# Fitting a minibinder to an ArsR family regulator

Let's begin with a histidine. It sits on a helix of our target, an ArsR family transcriptional regulator from Micrococcales, and its ring offers both a flat face and nitrogens for hydrogen bonding. Every structure and outcome we discuss is a computed prediction, untested by experiment.

Here is the target: MSEEALADERDADAKALASTLRLRIIRLVKDTPLTNQQMADALGVPPATLLHHVRLLVERGFLESLPVRRGARGSRERPYLSTGKSWRSPSAPGTTRTMVQTFLDEFALAGGEAAMMTRLGVRLTPEHRDELRRRLNSLFQEYADRDDDVDGEPLSLFFAMHADVSRARAEASSRGAGSQLPP

And here is our starting minibinder, 93 residues long: MTLKEFMVEEAKEHGYTEKQAEAIADEAVAFFEVRVPEGDKPTKEDFDQFQVYLEAILEDGLVEELLDVEIEDARELIESAKERYLEIVEEEQ

The two are predicted to dock like this:
Amino acid sequence: MSEEALADERDADAKALASTLRLRIIRLVKDTPLTNQQMADALGVPPATLLHHVRLLVERGFLESLPVRRGARGSRERPYLSTGKSWRSPSAPGTTRTMVQTFLDEFALAGGEAAMMTRLGVRLTPEHRDELRRRLNSLFQEYADRDDDVDGEPLSLFFAMHADVSRARAEASSRGAGSQLPP
Amino acid sequence: MTLKEFMVEEAKEHGYTEKQAEAIADEAVAFFEVRVPEGDKPTKEDFDQFQVYLEAILEDGLVEELLDVEIEDARELIESAKERYLEIVEEEQ
């Protein structure tokens, strides 16, 4: 596969993930397959509107379409299930705001209640920052791979590590203020 | 006349380019394959729901061939296609 073709695939994947609705679809069917109608009902979206998003996610490999089955009234039902691709894919720059907004939307649905909430400032060299990132990813992956808590409560996790711009600016200003005092 | 051929012709009569017409028709085929039971023909309701589906595509803006298609123009196309298709189905009786 050429370098150009790989970049096109990554761009298409990033565009597919640049929708709060599509991120919610992927999460909604993480463990339990749902039909288009069931997903539409859960998300409060018209089924025809949702179908566009579901088809795009199947095309990009974020969902898989399962075999058609007969519903309670004999209707044909096509369930969909997440493939795990979104978790394995690197974050693209264009999806960060979408991920933040999706967290805010889903947190509001939870009534602003959290099982765990952490606010932490740190100071790390690039080497130690990369070590922390690797250790956190390893820990998250361990629990993401857990599949034996069939009676467990579904939980959503969101985590972000970003530059502390305010502290950096304040420290730069402190150094500049000291230089304003002549000997 | 297949559904695809019908939709391409209808779109071109509404001033769409060949590429735009093909893109709209491909989406119609995909939508009706999911929604319309095998052996049945699309109904007025199916076209109304296809309009909703197509509008979602246009709002999302991820189909390059359709980036310049206005939602109001697409609504007019689908309304015209709905009425004309039903006339064709009845004439084939």

That histidine is the target's His52. Around it gather Tyr53, Ala56, Ile57 and Asp60, from the binder's third helix, while Phe31 and Val34, from its second, lean on the target's Leu51. Each step makes mutations in the best design so far, which we call the template.

## Step 1

We start with Val34Ala, Gln49Ile and Ile57Gln, and their predicted consequence for complex formation: a large loss. In the template, Val34 meets the target's Leu51, Gln49 grazes its Ala48, and Ile57 rests against its His52. The variant cannot be placed reliably. Less hydrophobic cover for Leu51 and His52 is a plausible cause, though we cannot separate the mutations.

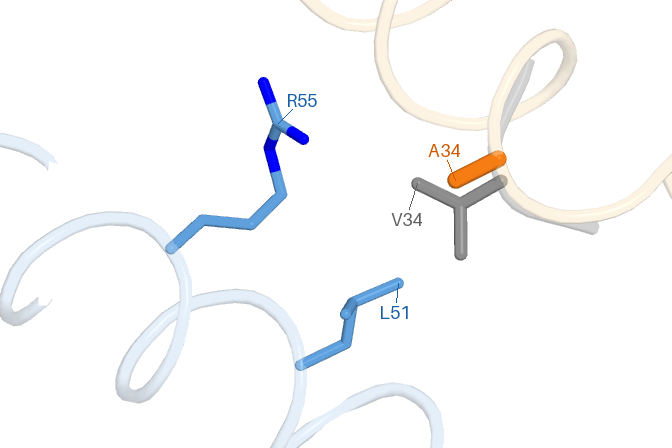
Val34Ala laid onto the template's pose, with the old side chain gray, the new one orange, and target Leu51 and Arg55 blue. The close-ups each come from a single predicted structure, whose polar contacts are dashed; the discussion ignores those that don't recur across predictions.

## Step 2

Val52Ile and Val63Lys are predicted to render the binder more potent. On the third helix, isoleucine keeps valine's contact with target Ala48, and its extra carbon may fit more snugly. Loop position 63 has no lasting target contact either way, and binder Val34 slips off Leu51, so the contacts hardly explain the gain. Both mutations enter the template.

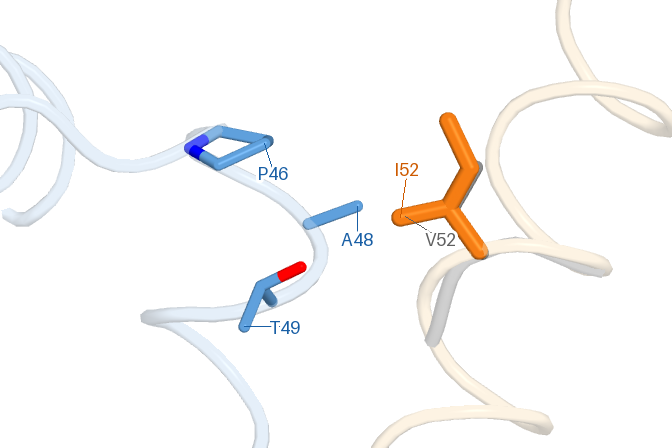
Val52Ile beside target Pro46, Ala48 and Thr49.

## Step 3

Introduced into this binder, Ala30Leu, Ile52Val and Tyr53Phe are a major setback for modelled binding. No dependable complex emerges. Phenylalanine lacks the hydroxyl with which Tyr53 can hydrogen-bond to target Arg55, and leucine adds bulk where Ala30 just brushes that arginine. Either might matter, as might returning to valine beside target Ala48.

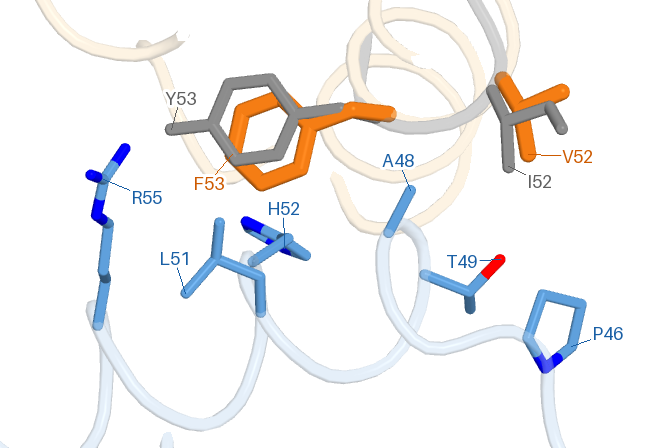
Tyr53Phe and Ile52Val on the template's pose, near target Ala48, Leu51, His52 and Arg55.

## Step 4

Now Ala56Leu with Asp60Thr, and the computed effect on the complex: a heavy loss. Ala56 nestles against the target's Thr49 and His52, while Asp60 forms a salt bridge with its Arg22 and a hydrogen bond with His52. The variant finds no convincing position. Leucine may be too big here, and threonine has no charge to offer the arginine.

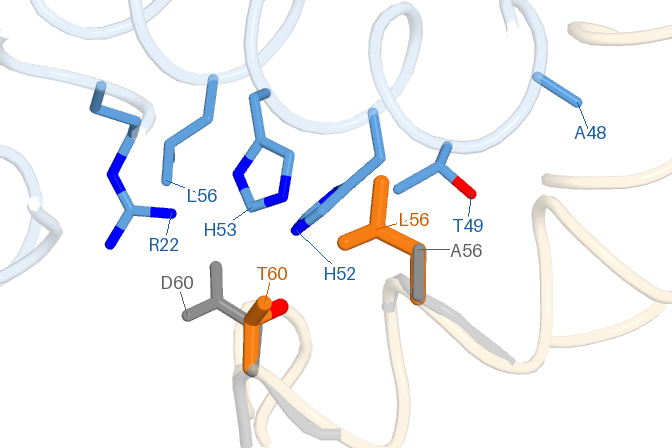
Ala56Leu and Asp60Thr on the template's pose, with target Arg22, Thr49 and His52.

## Step 5

Ala30Asn, Phe31Ser and Ile57Val leave the binder far less potent in the prediction. Phe31 covers target Leu51 and Ile57 flanks target His52, so shrinking both probably strips away nonpolar contact. Asparagine also puts a polar group near target Arg55. With the variant's placement uncertain, we have no new contacts to read.

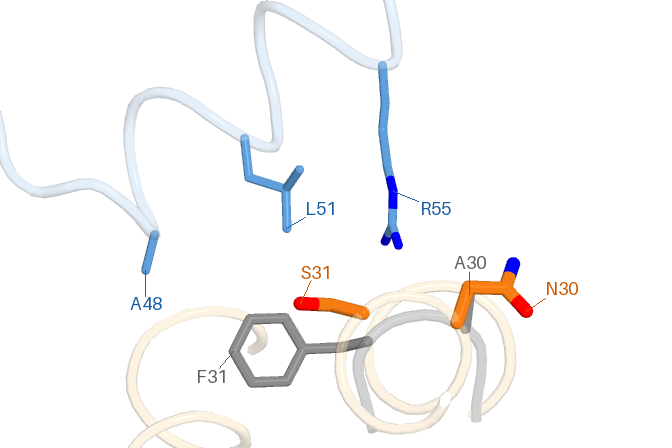
Phe31Ser and Ala30Asn on the template's pose, facing target Ala48, Leu51 and Arg55.

## Step 6

Together, Tyr53Gln, Ala56Tyr and Ile57Asn are a severe setback for predicted binding. Each original residue touches target His52. We remove an aromatic ring, put another where only a methyl group sat, and turn a hydrophobic neighbour polar. That presumably spoils the histidine's niche, and no trustworthy arrangement replaces it.

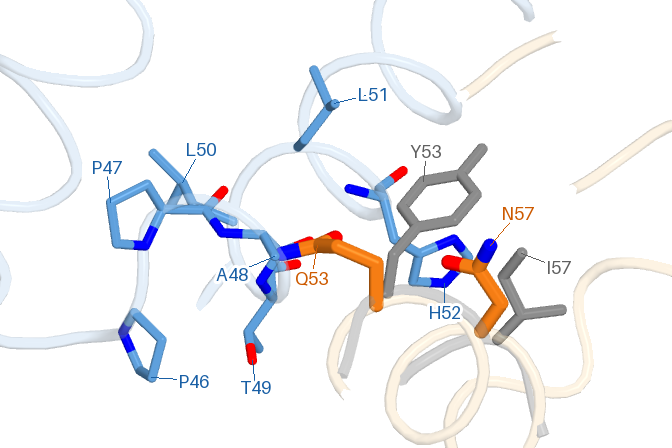
Tyr53Gln and Ile57Asn on the template's pose, along target residues Pro46 to His52.

## Step 7

Take Glu38Pro, Leu67Asp and Glu83Ser, and their expected consequence for complex formation: a large loss. None of the original residues holds the target steadily, and proline actually adds a contact with target Arg76, so the interface gives no explanation. Perhaps stiffening one loop, or charging a leucine position in another, disturbs the binder's own fold.

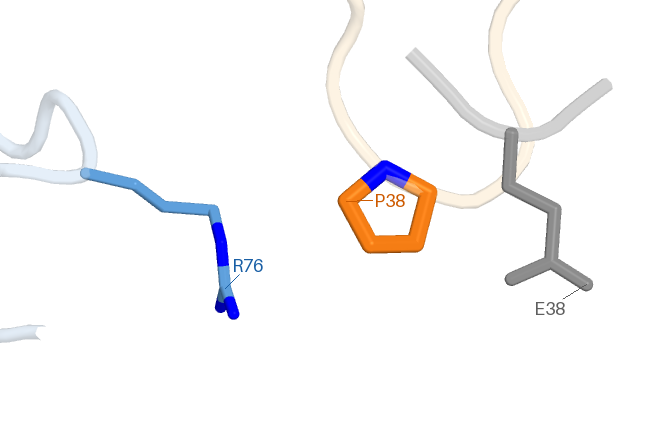
Glu38Pro next to target Arg76.

## Step 8

Tyr53His, Ala56His and Ile57Ser are expected to make the binder much less potent. Again we alter the surroundings of target His52, and again the docking is unresolved. Histidine offers less nonpolar surface than tyrosine but needs much more room than alanine, and serine probably cannot replace isoleucine's hydrophobic contact.

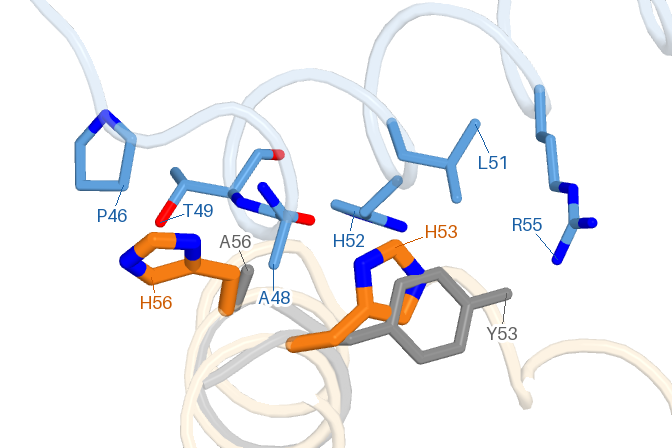
Tyr53His and Ala56His on the template's pose, opposite target Ala48, Thr49, Leu51 and His52.

## Step 9

In this binder, Ile52Trp and Asp60Gln amount to a major setback for computed binding. The variant has no credible bound position. Tryptophan may overfill the space beside target Ala48, while glutamine, though able to hydrogen-bond, cannot keep the salt bridge to target Arg22.

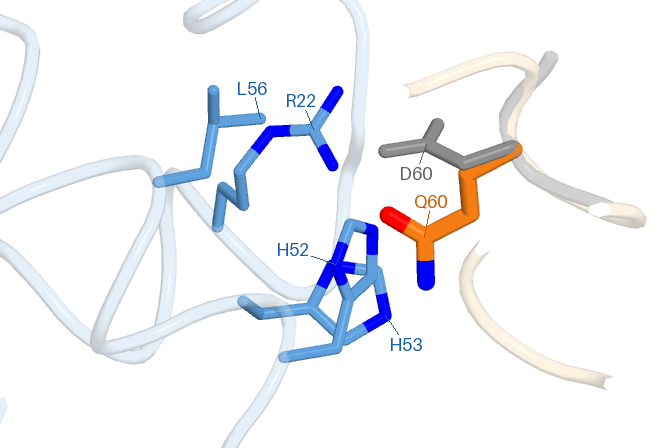
Asp60Gln on the template's pose, among target Arg22, His52, His53 and Leu56.

## Step 10

Next, Val34Glu and Gln51Lys, and their predicted effect on complex formation: a gain. Val34 only skims target Arg55. Glutamate lies along the target's Leu51 and forms a salt bridge with its Arg78. Notice how this suits a side chain with a nonpolar stem and a charged tip. Binder position 51 stays out of the interface, so glutamate is the likelier contributor, though it is not tested alone. We carry both forward.

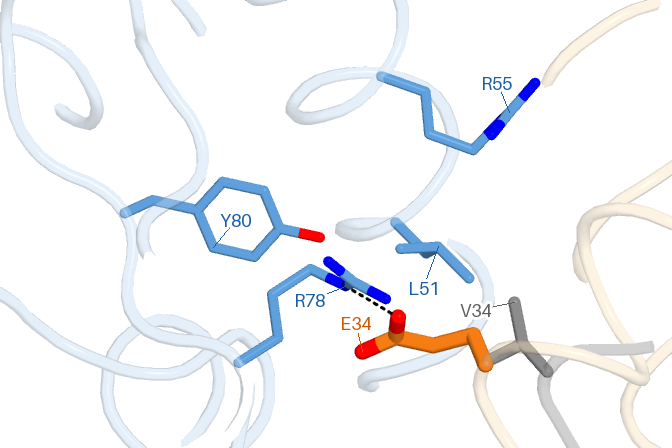
Val34Glu with target Leu51, Arg55, Arg78 and Tyr80.

## Step 11

Phe31Val and Glu34Arg render the modelled binder far less potent. Phe31 now spans target Ala48 and Leu51, which valine is probably too short to do. Arginine puts a positive charge where glutamate pairs with target Arg78. Repulsion is a reasonable guess, but we have no reliable complex in which to see it.

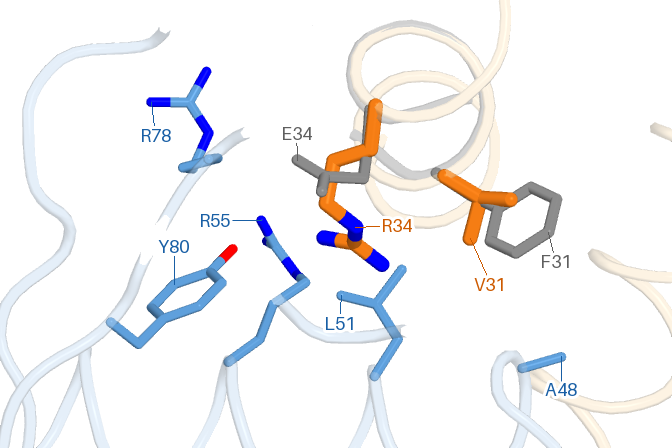
Glu34Arg and Phe31Val on the template's pose, near target Ala48, Leu51 and Arg78.

## Step 12

Introduced together, Ala28Met, Arg35Met and Asp48Glu are an improvement for predicted binding. Arg35 has no stable partner on the target, whereas methionine settles against its Pro47 and Leu51. A flexible, nonpolar chain plausibly suits that patch, and binder Glu34 also gains a hydrogen bond to target Tyr80. Binder positions 28 and 48 make no sustained contact, though they could help indirectly. All three join the template.

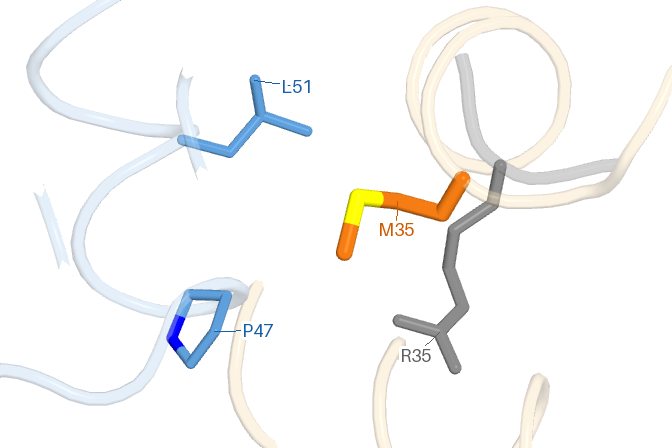
Arg35Met beside target Pro47 and Leu51.

## Step 13

Consider Glu34Phe, Met35Leu and Tyr53Met, and their computed consequence for the complex: a large loss. Phenylalanine still touches target Leu51 but gives up the polar links to Arg78 and Tyr80. Leucine loses methionine's hold on Pro47 and Leu51. At binder position 53, methionine keeps target Ala48 and His52 but releases Leu51 and Arg55. Being hydrophobic is apparently not enough here.

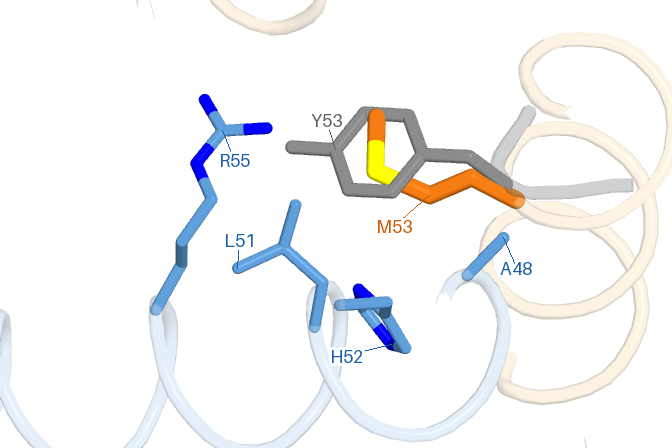
Tyr53Met against target Ala48, Leu51, His52 and Arg55.

## Step 14

Glu34Lys and Glu38Pro make the binder much less potent, by prediction. Lysine brings a positive charge close to target Arg78, in place of the salt bridge, and proline drops the contact that Glu38 now makes with target Arg76. The binder shifts, and its Tyr53 no longer lies against Arg55. Repulsion probably contributes, but remember that this proline also features in the loss at step 7.

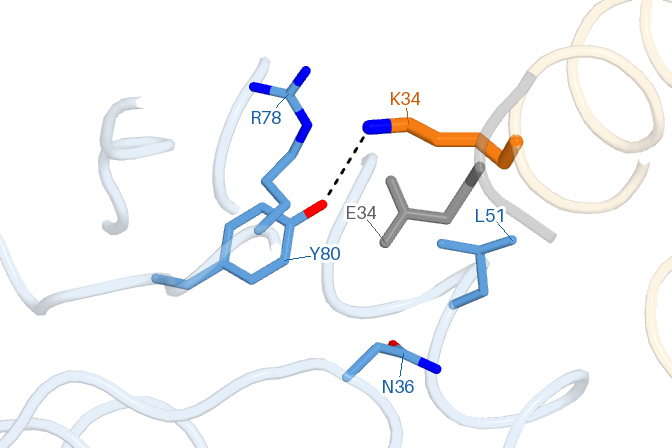
Glu34Lys among target Asn36, Leu51, Arg78 and Tyr80.

## Step 15

Brought into the template, Glu27Asp, Tyr53Ala and Leu62Asn are a setback for expected binding. Aspartate preserves the salt bridge to target Arg55. Alanine keeps only Ala48 among tyrosine's target partners, and loop position 62 trades the target's Lys15 for its Leu56. Binder Ala30 comes against Arg55, while Ala56 leaves His52. The drop is milder than in the other Tyr53 variants, which warns us against blaming those on the tyrosine alone.

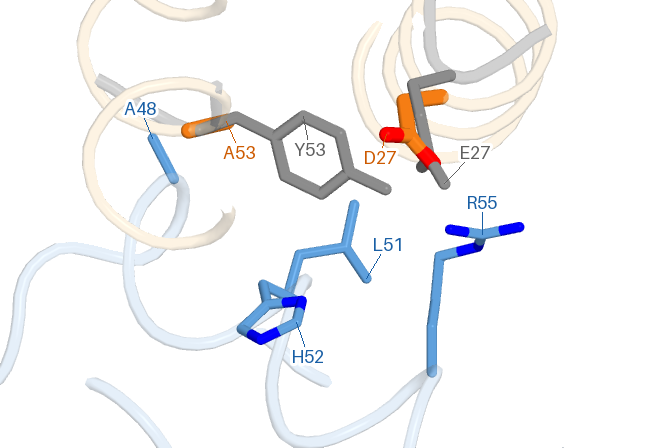
Tyr53Ala and Glu27Asp with target Ala48, Leu51, His52 and Arg55.

## What this target wants

The best design is the template from step 12, carrying Ala28Met, Val34Glu, Arg35Met, Asp48Glu, Gln51Lys, Val52Ile and Val63Lys. It is predicted to bind far better than our starting point, with a confidently modelled interface.

Here is its sequence: MTLKEFMVEEAKEHGYTEKQAEAIADEMVAFFEEMVPEGDKPTKEDFEQFKIYLEAILEDGLKEELLDVEIEDARELIESAKERYLEIVEEEQ

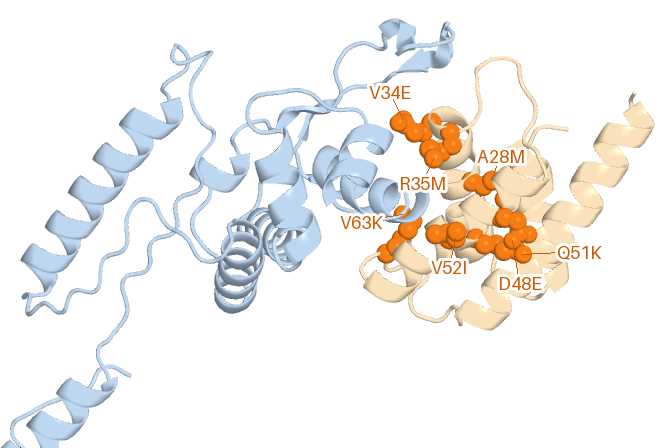
The whole final complex, with the target pale blue, the binder pale orange, and side chains that differ from the start as orange spheres.

So what do the predictions favor? First, a fitted hydrophobic centre. The binder's aromatic Phe31, flexible Met35 and branched Ile52 cover the target's Pro47, Ala48 and Leu51. Tyr53, a small Ala56 and a nonpolar Ile57 surround target His52, with the tyrosine also hydrogen-bonding to Arg55.

Second, they favor an acidic rim: binder Glu27 for target Arg55, Glu34 for Arg78 and Tyr80, and Asp60 for Arg22 and His52. At the edges, binder Glu33 and Glu38 meet target Arg76, the former through a backbone hydrogen bond, and Leu62 meets Lys15.

The warnings are inferences, since the mutations always come in groups. The predictions argue against positive charge at binder position 34, a neutral residue at 60, bulk at 56, tryptophan at 52, proline at 38, smaller or polar residues at 31 and 57, and replacing Tyr53. They favor a binder that fits closely around the histidine and its nonpolar neighbours, and meets the surrounding arginines with carboxylates.